Design review: a minibinder for a Rhodococcus opacus aldehyde dehydrogenase

The starting design is an 82-residue, four-helix minibinder modelled against an aldehyde dehydrogenase family protein from Rhodococcus opacus, possibly a single domain of it. All structures and binding effects here are computed, not measured.

Target: MMINYDHWISGKATAPSSGAFIDSTSPVDGRLVARIASGTESDVACAVAAAHDAGHAWCERRPMERGQLLMALGRAIRERADRFIELESAETGKPAWQAELEVEGAAQYCEFLRRARQHRARQCPRRRSRDPCIHPA

Starting design: GITFAEFFDRILPALDYGVDPADALSEIEDPQEVIFFASGYEALIKALEDPNDEERIEKVLDALLRIYVALKIYFREKYENR

The two are predicted to dock like this:
């Protein structure tokens, strides 16, 4: 069965503005199993704007409240893990045990209030600076 | 390909710190990936906007699942396209 994956923007499935899709075939038998909306610059702008609009109220929440909601998200992901595993295995051919580990990892990320984020760069990728580090001091 | 955990790792810092998604996604070079991650960010936010609305959470997590699966398929076609 072939599945059509439109964009998802502003809370709803949204057709690609160009009408173009990227075909995907099953690794098992080569049949067309999915089409994925191909994005244009216009589609990018709409998706980013929608994310920005959704984020306004979220950014105003207190950090502790955001952490509590992220923990609730982690539980919700675990409750749906079988669905994630089944879809991922069907679409990618990946073994279910591997998909299960990935879903568990995502749920664990949601349960950490501030982890998974920055890791102070152990080496700064200094941009190539034409002004050699002139040290006034 | 991308794992489910890596998908979340790209968007969770923005959620945790309350960072504008445009800033969090500005370093992604592939426009198609920007769409997936922006949509994932929007979906997670909408799932979390009202903690007492469990039907809303379930509905939007279904959308997140579709976004994630589409992203995995895209990465397979882009990076594992043999």
């Amino acid at each position: 069965m072939m599945i059509n994956y439109d964009h998802w923007i502003s809370g709803k499935a949204t057709a690609p503005s160009s009408g173009a899709f990227i075909d995907s075939t099953s690794p098992v038998d080569g049949r067309l199993v999915a089409r994925i909306a191909s994005g244009t610059e216009s589609d990018v702008a709409c998706a980013v704007a929608a994310a920005h609009d959704a984020g306004h109220a979220w950014c105003e929440r207190r950090p502790m409240e955001r952490g509590q909601l992220l923990m609730a998200l982690g539980r919700a992901i675990r409750e749906r893990a079988d669905r994630f595993i089944e879809l991922e295995s069907a679409e990618t051919g990946k073994p279910a045990w591997q998909a299960e580990l990935e879903v568990e990892g995502a749920a664990q990320y949601c349960e950490f209030l501030r982890r998974a984020r920055q890791h102070r760069a152990r080496q700064c990728p200094r941009r190539r600076s034409r002004d050699p580090c002139i040290h006034p001091a | 390909g991308i794992t489910f955990a890596e998908f979340f790792d790209r968007i969770l810092p923005a959620l945790d710190y309350g960072v504008d998604p445009a800033d969090a996604l500005s370093e992604i070079e592939d426009p198609q990936e920007v769409i997936f991650f922006a949509s994932g960010y929007e979906a997670l936010i909408k799932a979390l906007e009202d903690p007492n609305d469990e039907e809303r959470i379930e509905k939007v997590l279904d959308a997140l699942l579709r976004i994630y699966v589409a992203l995995k398929i895209y990465f397979r076609e882009k990076y594992e396209n043999r």

The binder's helix 1 lies against target Ala106, Tyr109 and Cys110, and helix 2 touches target Ala51 and His52. Helix 3 runs from target Val44 past Trp8 to Trp58. Helix 4 covers target Tyr5 and forms salt bridges with target Arg80 and Arg83. Every substitution is in the binder, and each variant is compared with its parent, the best design so far.

Variant 1. F4M+D16R+E80R alters Phe4, which rests on target Phe84, Glu102 and Ala106; Asp16, whose backbone hydrogen-bonds to target Arg66; and Glu80, which has no steady partner. The takeaway is that predicted binding improves, and this becomes the parent. Met4 adds target Val103, Arg16 reaches target Leu70, Leu113 and the Cys110 backbone, and binder Arg80 hydrogen-bonds to target Thr25. Longer reach may help, but no substitution can be credited alone.

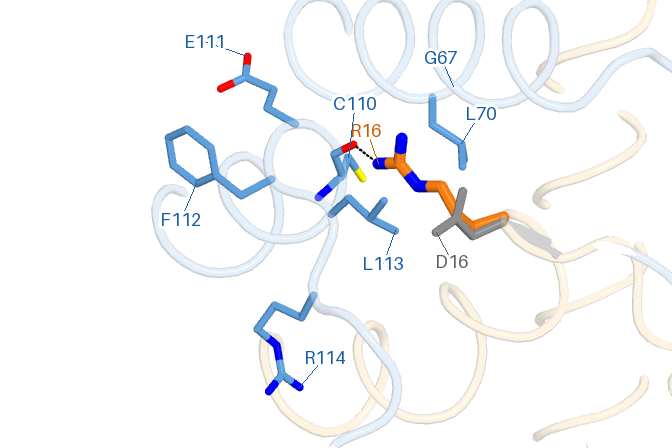
D16R near target Leu70, Cys110 and Leu113, with the old side chain gray, the new one orange and target residues blue. In every panel, a dashed line is a polar contact in that particular model; only those that persist from model to model count as bonds in the text.

Variant 2. M4F+A5V changes helix 1, where Met4 contacts target Phe84, Val103 and Ala106, and Ala5 touches target Tyr109. Here the pair keeps predicted binding steady, and the parent stays. Phe4 covers much the same patch, while Val5 shifts to target Glu102 and Gly105. Either large hydrophobic residue seems to suit position 4.

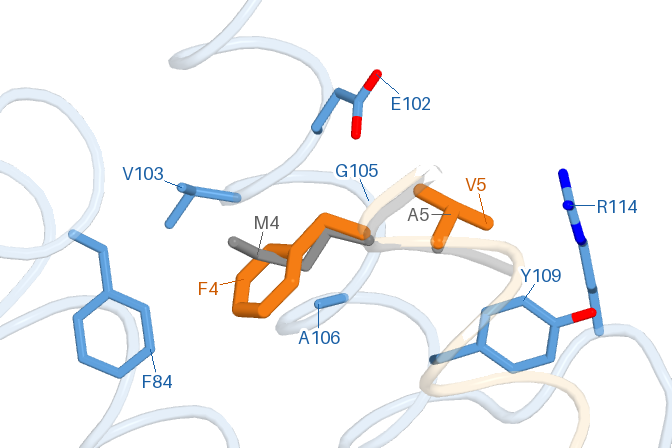
M4F+A5V with target Phe84, Glu102, Val103, Gly105, Ala106 and Tyr109.

Variant 3. L15F+E42K replaces Leu15, set against target Trp58 and Leu70, and Glu42, which lies on target Trp8 and hydrogen-bonds to the Ser10 and Gly11 backbone. The modelled interface is plausibly far less stable, so both are dropped. Phe15 leaves target Trp58, and Lys42 keeps only a contact with target Ser10. Lysine cannot accept backbone hydrogen bonds as glutamate does, a likely cost, though the phenyl ring may also fit poorly.

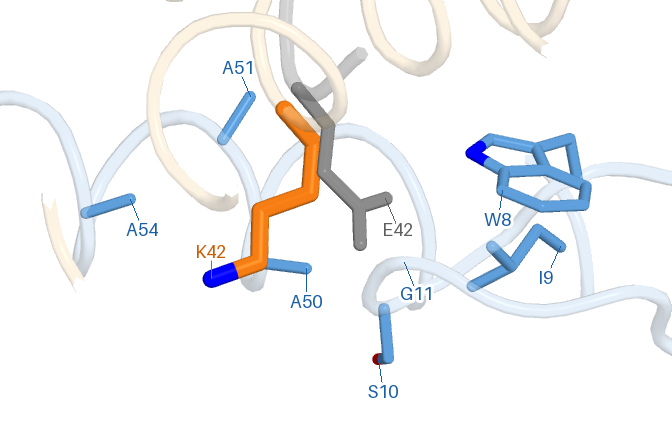
E42K beside target Trp8, Ser10 and Gly11.

Variant 4. E58Q+E77L removes charges from helix 4, where Glu58 pairs with target Arg80 and Glu77 hydrogen-bonds to target Ser24. Calculations indicate that this is neutral toward complex formation, and the parent is retained. Gln58 only grazes the target's arginines, while Leu77 still rests on target Ser24. Neither polar link appears essential, perhaps because water competes for such partners.

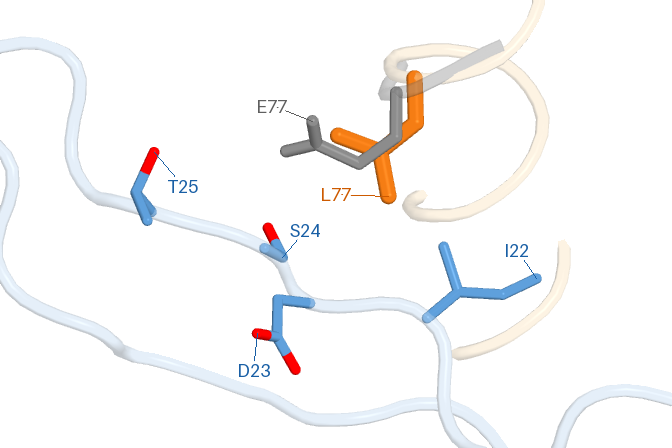
E77L beside target Ile22, Asp23, Ser24 and Thr25.

Variant 5. M4A+Y74N+R76N shortens Met4, on the target's Phe84 patch; Tyr74, on target Ile22; and Arg76, which brushes target Glu91. Predicted binding deteriorates sharply, and the set is discarded. Ala4 and Asn74 scarcely reach the target, and Asn76 has no lasting contact. Lost hydrophobic packing at 4, 74 or both is the likely cause.

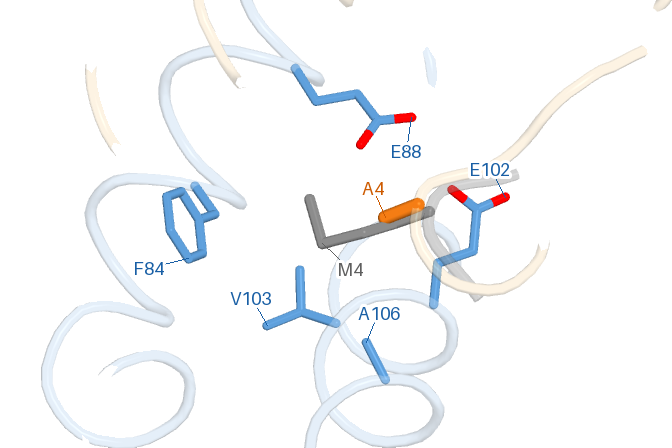
M4A with target Phe84, Glu88, Glu102, Val103 and Ala106.

Variant 6. E58D+L65G trims Glu58, the partner of target Arg80, and Leu65, which sits on target Phe84 and Leu87. Here computed binding stays level, leaving the parent in place. Asp58 bridges to both target Arg80 and Arg83, while Gly65 hardly meets target Leu87. Either the leucine matters little or the extra salt bridge offsets its loss.

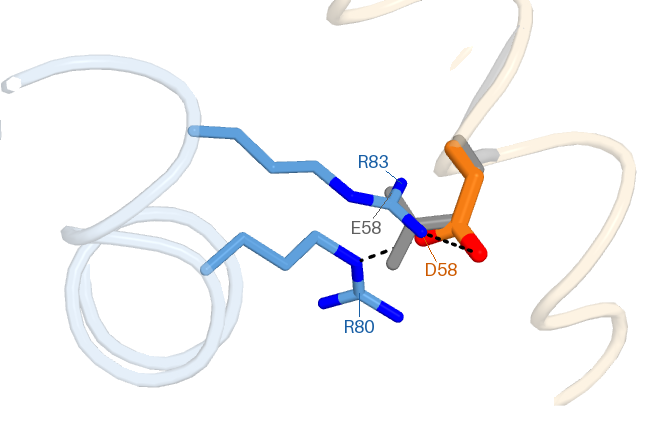
E58D with target Arg80 and Arg83.

Variant 7. D23E+L44Y+L61D changes Asp23, which has no steady contact; Leu44, on target Leu73; and Leu61, on target Ala76 and Phe84. The predicted interface is plausibly less stable, and none is kept. Glu23 remains unengaged, Tyr44 adds target Leu70, and Asp61 trades its hydrophobic contacts for a salt bridge with target Arg80. That trade may be poor, or the tyrosine may crowd its neighbors.

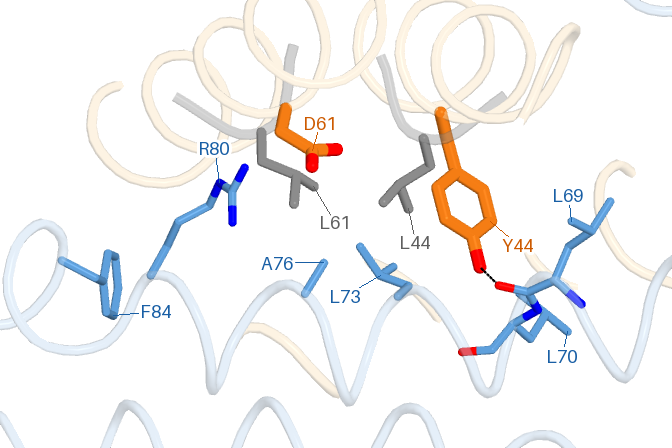
L61D+L44Y among target Leu70, Leu73, Ala76, Arg80 and Phe84.

Variant 8. R16A+P21V replaces Arg16, which reaches target Leu70, Cys110 and Leu113, and Pro21, on target Ala51 and His52. Calculations show little effect on complex formation, so the parent stands. Ala16 keeps target Leu113 and the backbone hydrogen bond to target Arg66, and Val21 matches proline's contacts. The long side chain at 16 therefore seems dispensable.

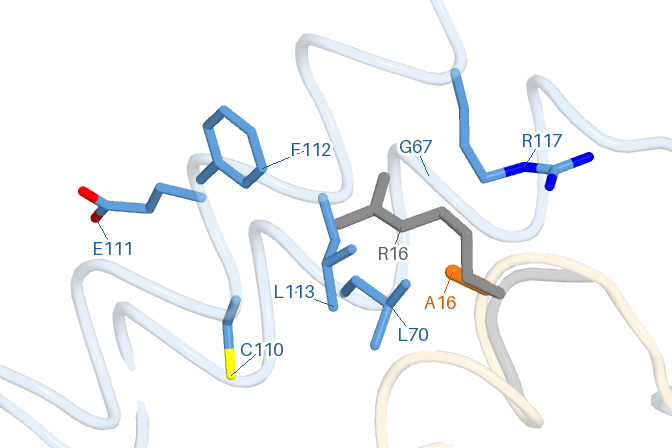
R16A with target Leu70, Cys110, Leu113 and Arg117.

Variant 9. Q32N+L65Y+R80D alters Gln32, hydrogen-bonded to the backbone of target Ala37 and Gly39; Leu65, on target Phe84 and Leu87; and binder Arg80, bonded to target Thr25. Predicted binding holds steady, and nothing is carried forward. Asn32 preserves the backbone bonds, Tyr65 hydrogen-bonds to the target's Leu87 backbone, and Asp80 loses contact. An amide of either length apparently serves at 32.

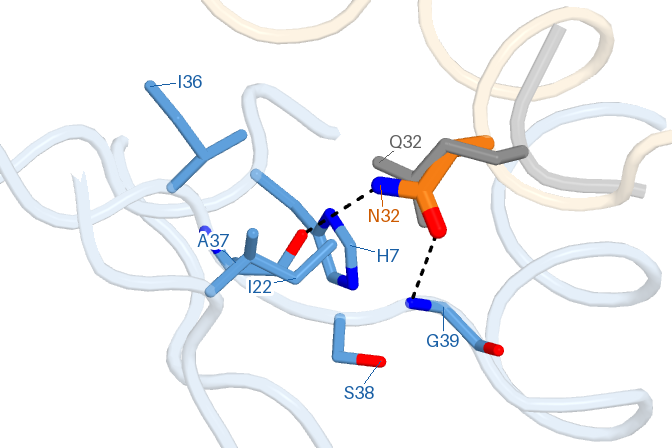
Q32N near target Ala37, Ser38 and Gly39.

Variant 10. L15W+E42L+I45L revisits Leu15, beside target Trp58, and Glu42, at the target's Ser10–Gly11 loop, and changes Ile45, on target Ala54 and Trp58. Here the substitutions lower predicted binding and are set aside. Leu45 keeps the same partners. Trp15 loses backbone hydrogen bonds to target Trp58 and Arg66, and Leu42 still covers target Trp8 but cannot bond to the loop. As in variant 3, positions 15 and 42 change together, so either could be responsible.

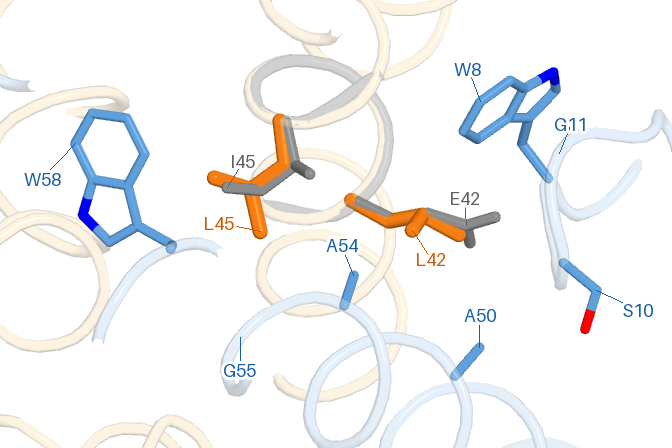
E42L+I45L with target Trp8, Ser10, Gly11, Ala54 and Trp58.

Variant 11. P21E+E49D changes Pro21, on target Ala51 and His52, and Glu49, which skims target Arg61. The modelled interface is plausibly as stable as before, and the parent continues. Glu21 gains a hydrogen bond to target His52 as binder Asp20 loses its own, probably an even exchange. Asp49 remains marginal.

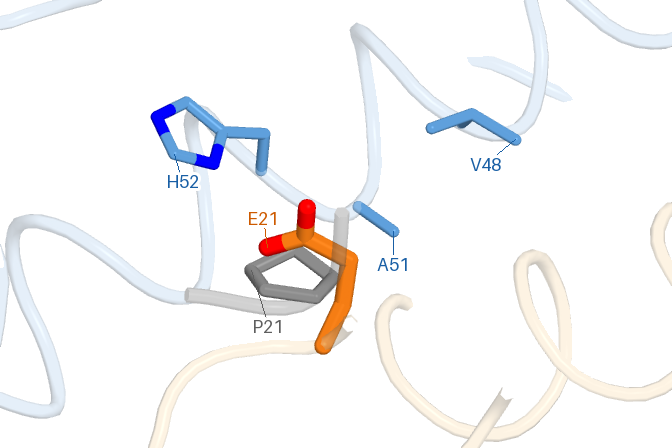
P21E with target Val48, Ala51 and His52.

Variant 12. F8Y+I35W enlarges Phe8, against target Ile77, Ala106 and Cys110, and Ile35, nestled among target His7, Gly39, Asp43, Val44 and Ala47. Calculations indicate that this strongly disfavors complex formation, so it is rejected. Tyr8 retains only target Ala106. Trp35 makes new contacts, but binder Glu42 loses its hold on target Trp8 and Gly11. The indole may displace helix 3, and the hydroxyl at 8 may be ill suited to its nonpolar surroundings.

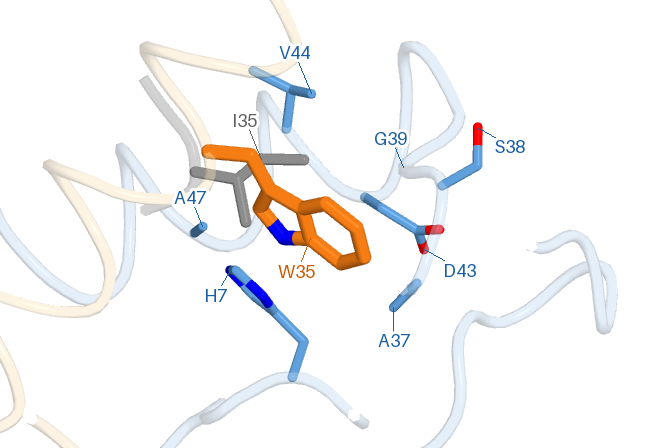
I35W among target His7, Gly39, Asp43, Val44 and Ala47.

Variant 13. D9N+R80Y replaces Asp9, on target Tyr109, and binder Arg80, bonded to target Thr25. Expected binding is essentially unchanged, as is the parent. Asn9 keeps the tyrosine contact, while Tyr80 finds no steady partner. Together with variant 9, this suggests that the bonds to target Thr25 contribute little.

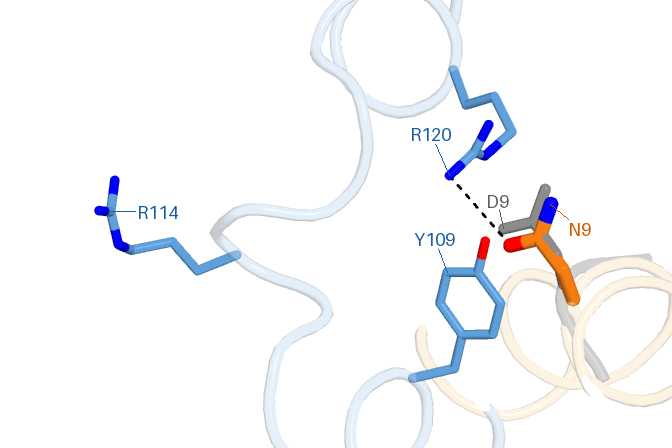
D9N near target Tyr109, Arg114 and Arg120.

Variant 14. S39A+P51I changes Ser39, which touches target Trp8 and hydrogen-bonds to its backbone, and Pro51, a loop residue with no steady contact in the parent. Here the pair raises predicted binding and becomes the new parent. Ala39 stays on target Trp8 without the hydrogen bond, binder Lys46 joins it there, and Ile51 reaches target Ala72 and Leu73. Added hydrophobic coverage is a plausible reason, as is alanine's preference for helices, but the substitutions are not tested separately.

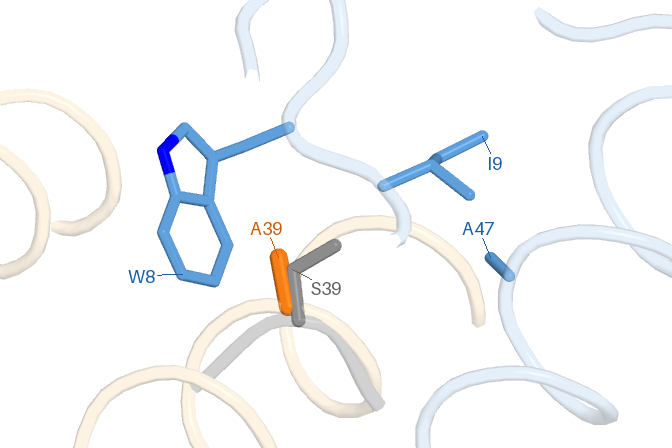
S39A with target Trp8, Ile9 and Ala47.

Variant 15. P21V+D62E+I73L alters Pro21, now on target Ala51 and Gly55; Asp62, paired with target Arg83; and Ile73, on target Tyr5 and Ile36. The computed interface is plausibly just as stable, and the parent is kept. Val21 touches target Ala51 and His52, Glu62 preserves the salt bridge, and Leu73 holds target Tyr5 but not Ile36. Similar chemistry probably explains the tolerance.

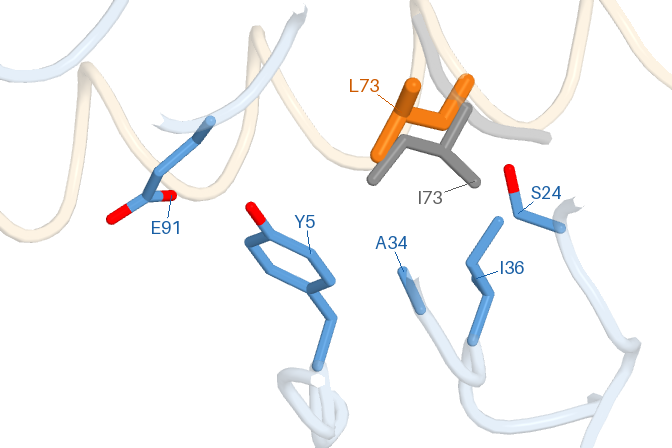
Binder substitution I73L near target Tyr5 and Ile36.

Variant 16. D9P+L61A+A70Q replaces Asp9, on target Tyr109; Leu61, on target Phe84; and Ala70, on target Tyr5. Calculations indicate that complex formation is heavily disfavored, and all are dropped. Pro9 nearly loses its partner, but Ala61 and Gln70 keep theirs, and Gln70 adds target Ile36. The contacts hardly explain so large a fall. Proline may distort helix 1, although lost bulk at 61 or crowding at 70 could contribute.

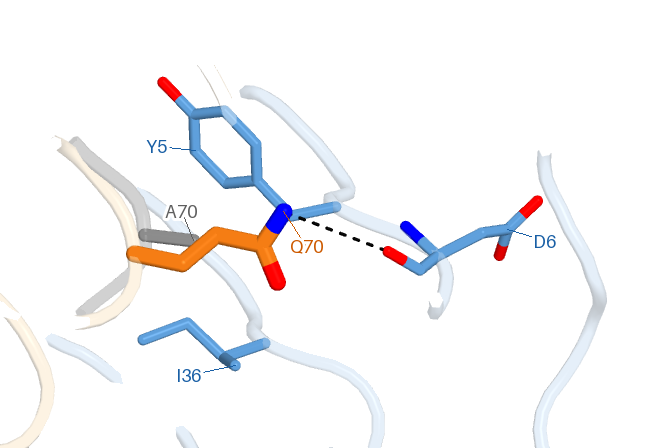
A70Q with target Tyr5, Asp6 and Ile36.

Variant 17. A5S+I35V changes Ala5, which touches target Tyr109 and makes a backbone hydrogen bond to target Glu102, and Ile35, lodged between target His7 and Ala47. Predicted binding stays about the same, so the parent remains. Ser5 adds a side-chain hydrogen bond to target Glu102, while Val35 keeps only target His7 and Val44. Position 35 seems to tolerate a slightly smaller residue, unless the serine compensates.

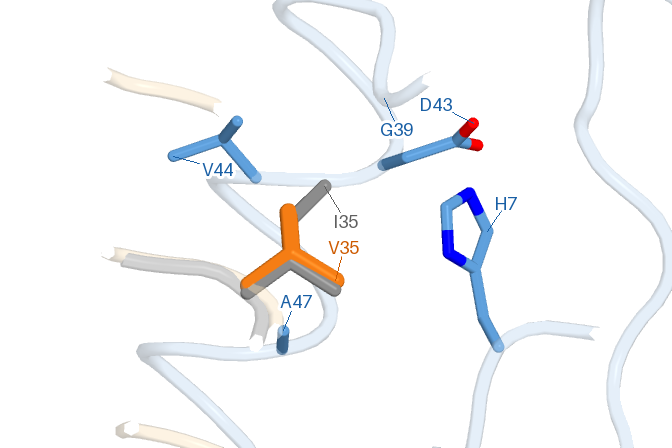
I35V with target His7, Gly39, Asp43, Val44 and Ala47.

The best design overall is variant 14, carrying F4M+D16R+S39A+P51I+E80R. Its predicted binding is far better than the starting design's, and its interface is modelled with confidence.

Final design: GITMAEFFDRILPALRYGVDPADALSEIEDPQEVIFFAAGYEALIKALEDINDEERIEKVLDALLRIYVALKIYFREKYRNR

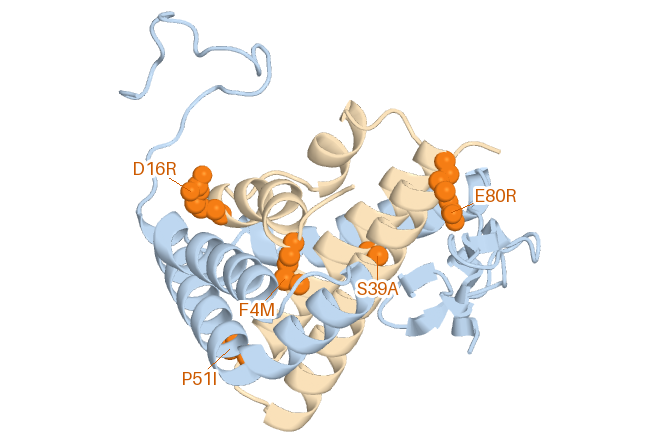
The final complex, with the target pale blue, the binder pale orange and side chains that differ from the start as orange spheres.

For this target, the predictions favor well-fitted hydrophobic packing supported by hydrogen bonds to the backbone, though grouped substitutions make each assignment an inference. In helix 1, they favor methionine or phenylalanine at 4 against target Phe84, phenylalanine at 8 against target Ile77, and leucine at 15 beside target Trp58. In helix 3, they favor isoleucine or valine at 35, alanine at 39 on target Trp8, and glutamate at 42 for the target's Ser10–Gly11 loop. Isoleucine suits loop position 51, beside target Leu73. Helix 4 does best with leucine at 61 on target Phe84, alanine at 70 on target Tyr5, and tyrosine at 74 on target Ile22.

Binder positions 5, 16, 21, 58, 65, 77 and 80 look permissive, and extra polar contacts bring no clear predicted gain by themselves. The predictions argue against larger aromatics at 8, 15 and 35, losing the carboxylate at 42, shrinking 4, 61 or 74, and placing proline inside helix 1.